A nanobody against a bacterial SgcJ/EcaC family oxidoreductase

A proline at the centre of three consecutive prolines is the most distinctive residue of this site on the target, an SgcJ/EcaC family oxidoreductase from bacteria. Its loop lies beside a helical stretch that presents both greasy and acidic side chains. The binder is a nanobody (VHH) of 116 residues, numbered sequentially along the chain rather than by an antibody convention. All structures here are computed, and each outcome reflects a prediction, with no affinity measured.

Target sequence: MTQHNSRSKDETEILALIERWAQAVRNEDRATIREAHDADMLMFDVPPPFLSRGLDAYMATWEPFFSMAEKPVAFHFHDVEITAGEDVAFATAVGNCVYFDPKGQRQPLQFRLTMGLRKIDGRWRVMHEHHSVPAED

Starting nanobody: EVQLVESGGGLVQAGGSLRLFCAASGFTLSDYVVAWLRQAPGKRREWVALITKDGRTVYADSVKDRFTISRDNAKNTVSLQMNSLKPEDTAIYFCARYEDLISSLWGQGTQVTVSS

Structure prediction before any mutation:
Amino acid sequence: MTQHNSRSKDETEILALIERWAQAVRNEDRATIREAHDADMLMFDVPPPFLSRGLDAYMATWEPFFSMAEKPVAFHFHDVEITAGEDVAFATAVGNCVYFDPKGQRQPLQFRLTMGLRKIDGRWRVMHEHHSVPAED
Amino acid sequence: EVQLVESGGGLVQAGGSLRLFCAASGFTLSDYVVAWLRQAPGKRREWVALITKDGRTVYADSVKDRFTISRDNAKNTVSLQMNSLKPEDTAIYFCARYEDLISSLWGQGTQVTVSS
Repeated sequence: MTQHNSRSKDETEILALIERWAQAVRNEDRATIREAHDADMLMFDVPPPFLSRGLDAYMATWEPFFSMAEKPVAFHFHDVEITAGEDVAFATAVGNCVYFDPKGQRQPLQFRLTMGLRKIDGRWRVMHEHHSVPAED
Repeated sequence: EVQLVESGGGLVQAGGSLRLFCAASGFTLSDYVVAWLRQAPGKRREWVALITKDGRTVYADSVKDRFTISRDNAKNTVSLQMNSLKPEDTAIYFCARYEDLISSLWGQGTQVTVSS
């Protein structure tokens, strides 16, 4: 009983975290983007580098995106699924954004999100974020 | 022809300084986000610093307060001033231009070796 209520509350909190984060990205609100993440988090992103360890490196991954993004920034998720334990959780979702390539062509992009989260001091924080697209032949 | 060429690498003693340059040809460097990355022996290529189109700079924790990225629009270059160098800074240093969200243009790299 308590475990089921905790998961339901935890899933609601994680959904709110994801939406607050996505809205911060749409607003280019770097302080709020940073706030959701642990200082020692790990990021796997679509463009290089191979990985980014730590919050400063993670925040740097947003600069190419903001430089190329259609304004106002489109950054939305659907098909959000959350599996939450007591103090560890993961989420998956499908994301959509829009950018302009170097030729100035508008490029809608669909990508996959995986998040790993830990509950620290009663608060969920993002420990891992993975943005991916399928490999092309 | 569109190219990035790194220069300024070399051998330096610990505590010393070195300035790397990334020169662009065939395009205007200030129109792009430009980053420095490095690859130490036996390690994966890691991010070091970047500069945005509007001049914001961001640094990896391991180099913060020791390295400074800057851009010279007149010379069409980005540079990396490296102070208080340590043996763990030994690496091949690359500059990269982000082309879109899935690809980057890279230079060939310049070797930096820091002796103790």

In the starting model, the binder's framework covers the proline loop: W106 rests on target P48, L37 and W47 on target P49, and R44 on target F50. CDR2 lies along the helix at target A60, E63 and S67, while CDR3 reaches target V46, P64, F65, M68 and Y99. Each design below mutates the running best, initially this nanobody, and is compared with it. Mutations always refer to the binder.

V33Q with L101I ranks lower than the start. In the starting model, V33 of CDR1 sits on target P64, and L101 of CDR3 nestles against target F65, M68 and Y99. Glutamine brings a polar amide to a proline ring, and isoleucine moves the branch closer to the backbone. Either could disturb the fit, but the variant has no reliable pose to show which.

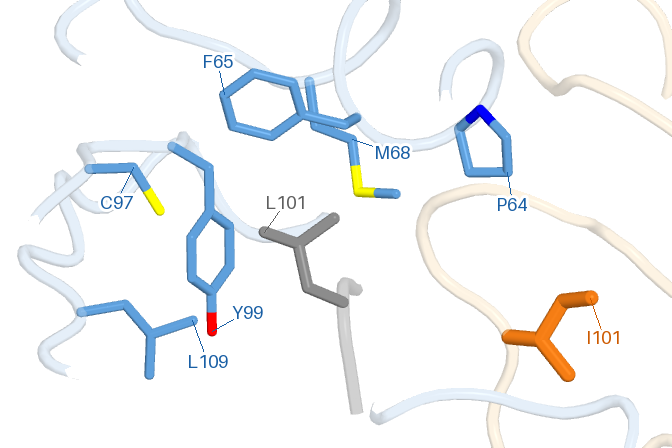
L101I laid onto the earlier design's pose near target F65, M68 and Y99, with the old side chain gray, the new one orange and target residues blue. In every panel, a dashed line is a polar contact in that particular model; the text follows the consensus of the predictions, so the two can differ.

Pairing V33L with Y98F is expected to reduce affinity. Binder Y98, in CDR3, starts out touching target P64 and hydrogen bonding to the backbone of target P48. Phenylalanine lacks the hydroxyl for that bond, while leucine needs more room than valine beside P64. The model cannot place this variant with confidence, and the two effects remain entangled.

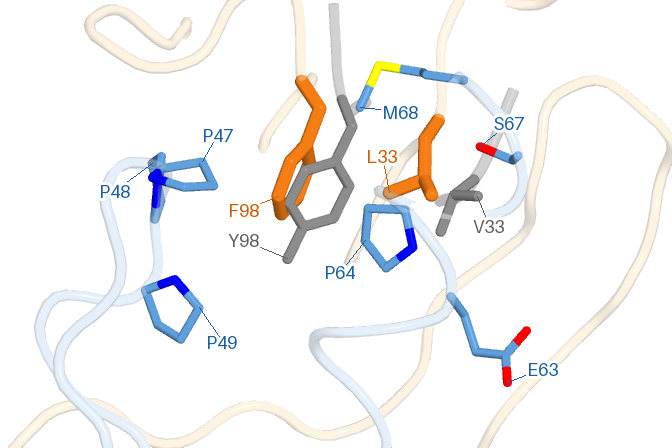
Y98F and V33L with target P47, P48, P49 and P64.

I102V, alone, comes out behind in the prediction. The binder's isoleucine, in CDR3, leans on target V46 just before the prolines. Valine is similarly greasy but one carbon shorter, so it may reach that neighbour less well. With no dependable pose for the variant, this is only an inference.

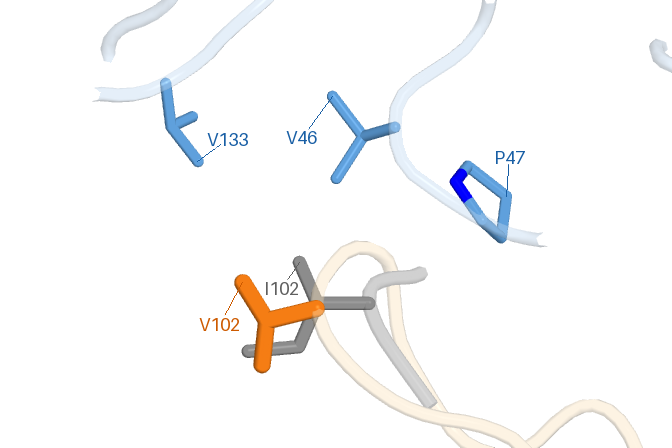
I102V with target V46, P47 and V133.

The CDR2 pair L50N and T52S is expected to hurt. Binder L50 lies against target A60 and E63, and binder T52 also touches E63. Both replacements offer less hydrocarbon to the helix, since asparagine is polar and serine lacks threonine's methyl group. That may weaken the packing, although the predicted placement is too uncertain to confirm it.

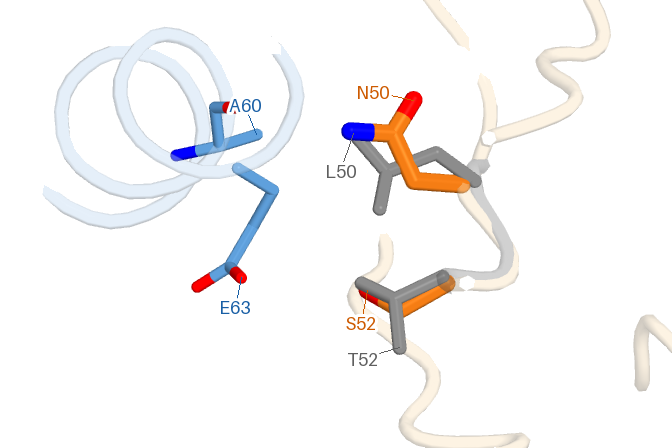
L50N and T52S laid onto the earlier design's pose, beside target A60 and E63.

With L101Y, the design ranks lower. The leucine it replaces occupies the hydrophobic patch formed by target F65, M68 and Y99. An aromatic ring might seem at home there, but tyrosine is longer, more rigid and tipped with a hydroxyl. No trustworthy pose emerges, and a poor match of shape is one possible cause.

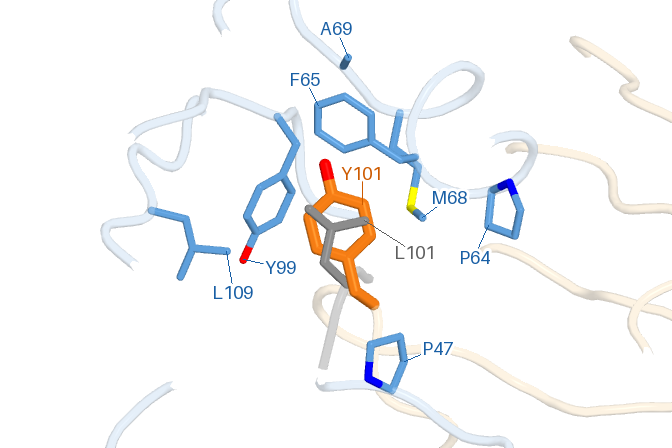
L101Y with target P64, F65, M68 and Y99.

R56N together with L101W is expected to reduce affinity. Binder R56, in CDR2, makes a salt bridge with target E63, though it also lies against the like-charged target R30. Asparagine would remove both the attraction and the repulsion, while tryptophan puts a very bulky ring where leucine met target F65, M68 and Y99. The variant's pose is uncertain, and neither mutation can be singled out.

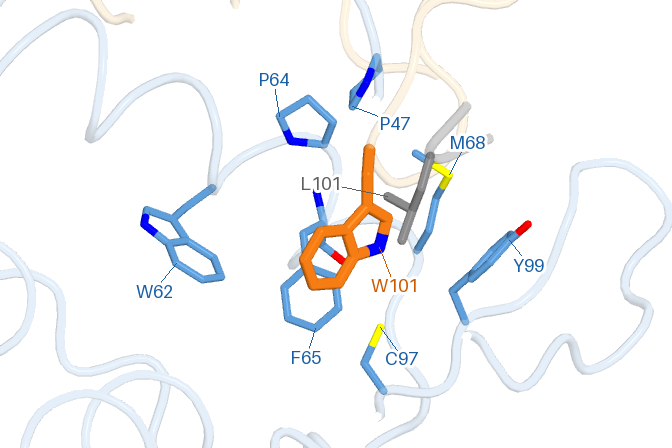
L101W laid onto the earlier design's pose, among target P64, F65, M68 and Y99.

Combining Y98F with E99W puts the design behind in the prediction. Binder E99, in CDR3, only grazes target M68 and P102, so tryptophan adds a large hydrophobic group at a position that had little contact. Its neighbour again gives up the hydroxyl that bonds to target P48. The model finds no convincing arrangement, and either change could be responsible.

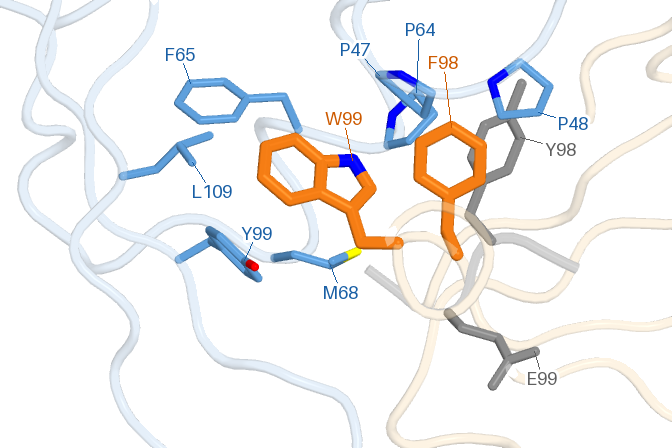
Y98F and E99W with target P48, P64, M68 and Y99.

L50D plus R56T is expected to hurt. Aspartate puts a negative charge where the binder's leucine touched target A60 and the acidic E63, and threonine removes the arginine that paired with E63. Together they make CDR2 more negative opposite a negative residue. Repulsion is a reasonable guess, with no firm pose to check it against. The starting nanobody is still the running best.

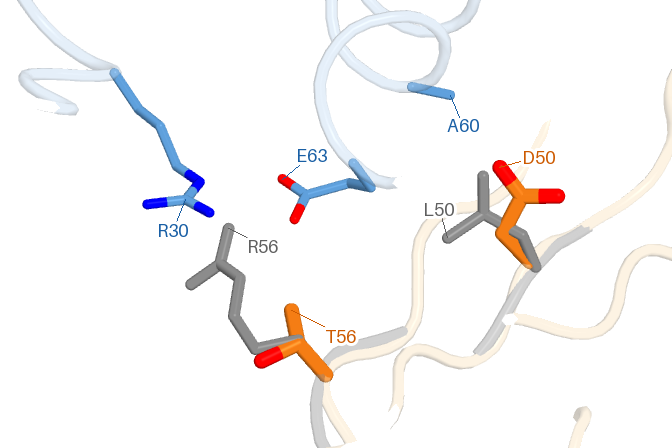
L50D and R56T laid onto the earlier design's pose, near target R30, A60 and E63.

S104L is expected to enhance affinity greatly. The original serine in CDR3 hardly reaches target P48, whereas leucine settles against it. A proline ring is mostly hydrocarbon, so covering it with an aliphatic side chain plausibly explains the gain. Binder Y98 loses its hydrogen bond to the P48 backbone in this model, which suggests that the bond is dispensable here. This design becomes the running best, and L104 is carried forward.

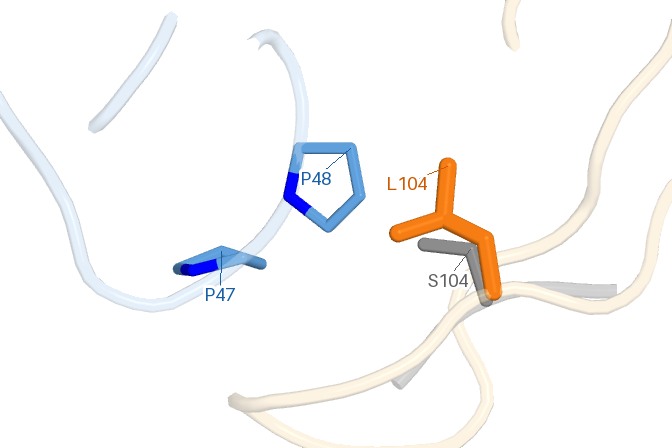
S104L with target P47 and P48.

Y98L with L104K ranks far lower than the new running best. Lysine replaces the leucine on target P48 with a flexible, charged side chain, and the other mutation removes the aromatic ring that rests on target P64. Both would be expected to spoil packing against a proline, but the variant cannot be positioned reliably and their shares of the loss are unknown.

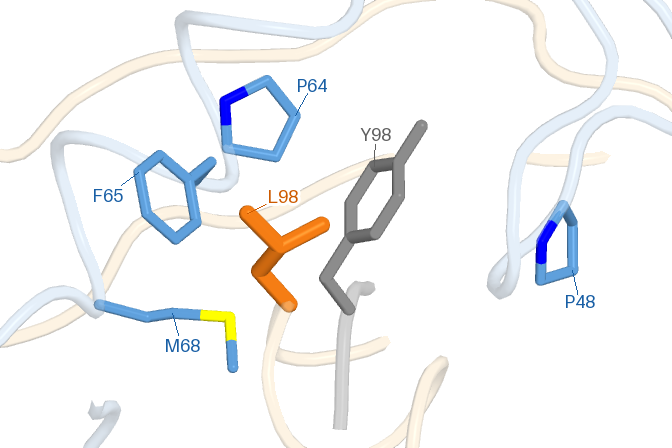
Y98L with target P48, P64, F65 and M68.

K53L and L101M together come out ahead in the prediction. In the running best, binder K53 of CDR2 hydrogen bonds to the backbone of target S67, and leucine trades that bond for packing on the same serine. Methionine at binder position 101 keeps target F65 and Y99, gives up M68 and L109, and picks up P64. Its unbranched, flexible chain may suit this patch better than the branched or aromatic residues tried there, although the gain could come from either mutation. Both are kept in the running best.

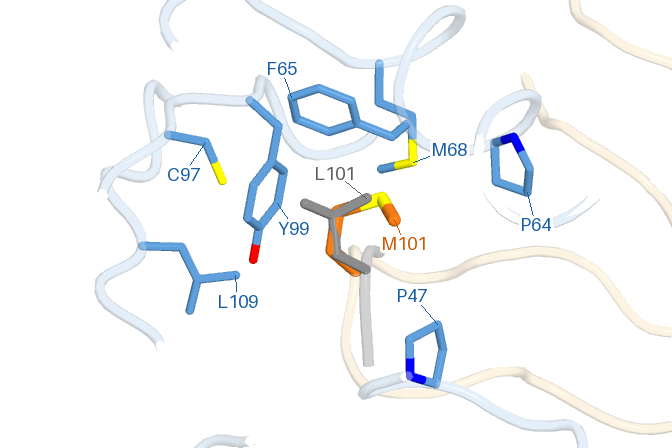
L101M with target P64, F65, M68, Y99 and L109.

V58D with Y98V is expected to hurt badly. Binder V58, in CDR2, touches target A60 and E63, so aspartate would bring one carboxylate close to another. Binder Y98 now spans target P47 and P64, linking the loop and the helix, and valine is probably too short to do the same. These explanations are tentative, since both changes arrive together and leave no credible pose.

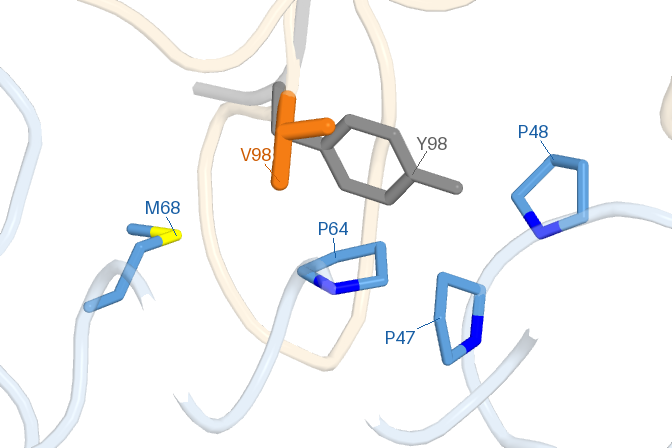
Y98V with target P47, P48, P64 and M68.

S30D with I102L leaves the ranking about where it was. Binder position 30, in CDR1, has no lasting contact with the target as either serine or aspartate. Leucine at binder position 102 keeps target V46 and also reaches target L109 and V133. The position appears to tolerate a side chain of isoleucine's size, but the wider contact brings the pair no evident gain. Neither mutation is retained.

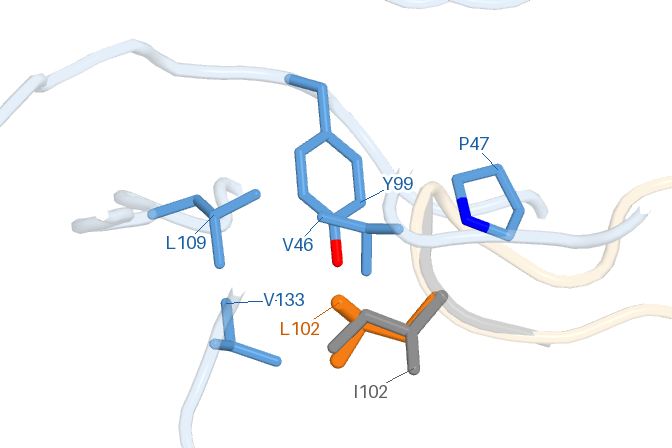
I102L with target V46, L109 and V133.

V33M ranks far lower. The binder's valine touches target P64, and methionine keeps that contact while extending to target S67 and M68. Nearby, binder T52 gains S67 and binder M101 gains M68, but binder L53 loses its hold on S67. The contacts alone do not account for so large a drop. The longer side chain may crowd its neighbours, which would also fit the earlier designs containing glutamine or leucine here.

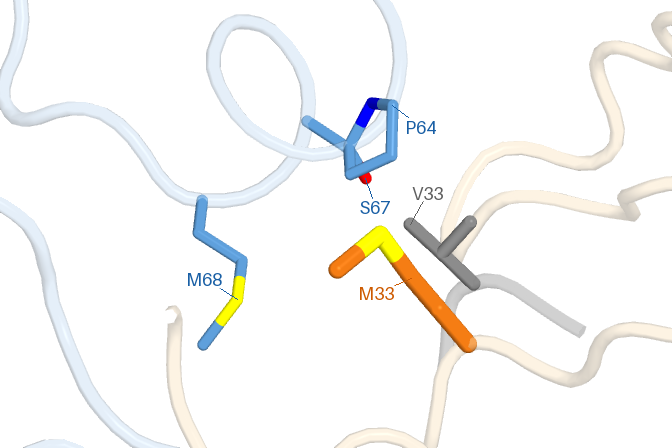
V33M with target P64, S67 and M68.

L104F is expected to reduce affinity. Phenylalanine lies on target P48 just as leucine does, so the contact partner gives no explanation. Aromatic rings often stack well on proline, but in this spot leucine's smaller, branched shape may simply fit better. The running best keeps L104.

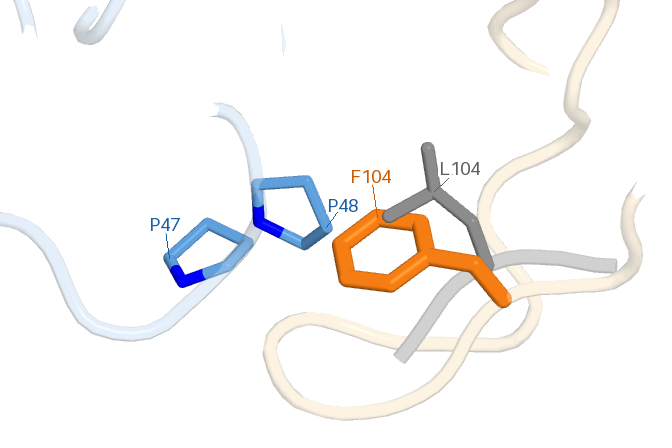
L104F with target P47 and P48.

For Y32V, the prediction is essentially level with the running best. This CDR1 position touches target P102 with either side chain, while binder L53 loses contact with target S67 in the variant. The aromatic ring seems unnecessary at this edge of the interface, but removing it offers no advantage, and the tyrosine stays.

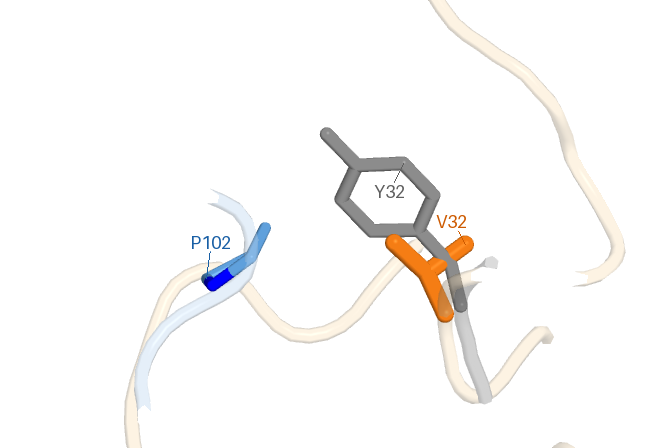
Y32V with target P102.

D54E with E99D is expected to help. Binder D54, in CDR2, has no stable contact, whereas glutamate, one carbon longer, reaches target S67, packs against it and forms a hydrogen bond. In CDR3, the shorter D99 still brushes target D101 and P102 but no longer M68. The new bond is the more visible explanation, though no design separates the two mutations. Both are carried forward.

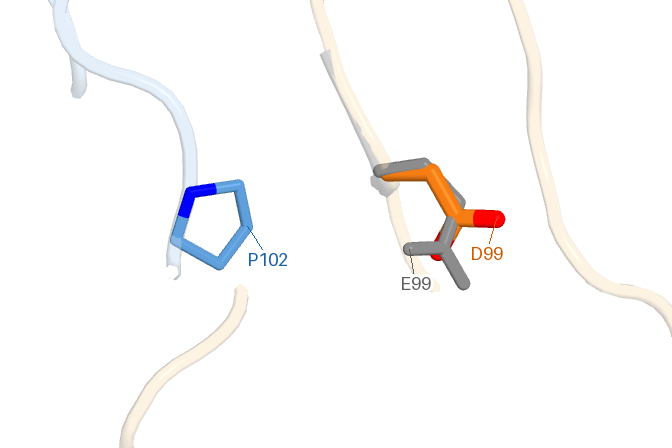
E99D with target P102.

This design is the best overall. It carries K53L, D54E, E99D, L101M and S104L, ranks far higher than the start, and has a confidently predicted interface.

Final nanobody: EVQLVESGGGLVQAGGSLRLFCAASGFTLSDYVVAWLRQAPGKRREWVALITLEGRTVYADSVKDRFTISRDNAKNTVSLQMNSLKPEDTAIYFCARYDDMISLLWGQGTQVTVSS

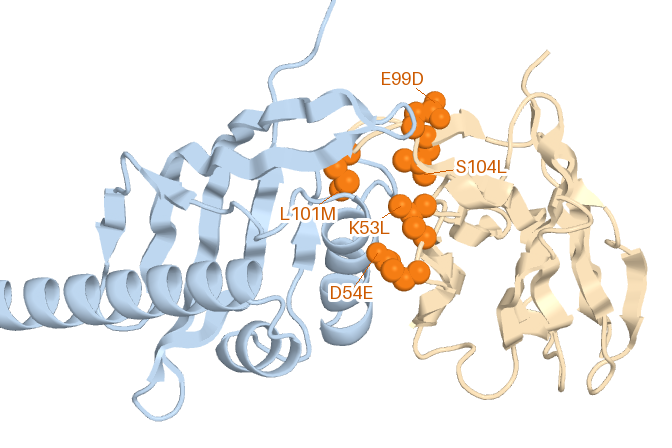
The whole final complex, with the target pale blue, the binder pale orange and the side chains that differ from the start as orange spheres.

The predictions favor a binder that covers this target's prolines with well-fitted hydrophobic side chains. The clearest case is leucine at binder position 104, which joins W106 on target P48 and is preferred to both serine and phenylalanine. Compact V33 on target P64, Y98 between target P47 and P64, and isoleucine or leucine at binder position 102 on target V46 complete this surface. Methionine at binder position 101 suits target F65 and Y99, though it was only tried with a partner mutation, as was every replacement of Y98.

Along the helix, the favored design keeps binder L50 and V58 nonpolar, pairs binder R56 with target E63, and meets target S67 with binder L53 and the hydrogen-bonding E54. The framework contacts with target P49 and F50, and the salt bridge from binder K64 to target D56, persist but were never varied.

The predictions argue against longer side chains at binder position 33, aromatic rings at 101 and valine at 102. Less directly, because the mutations came in pairs, they also disfavor acids at binder positions 50 and 58 near target E63, and lysine on target P48. Touching more target residues is not enough to improve the predicted fit.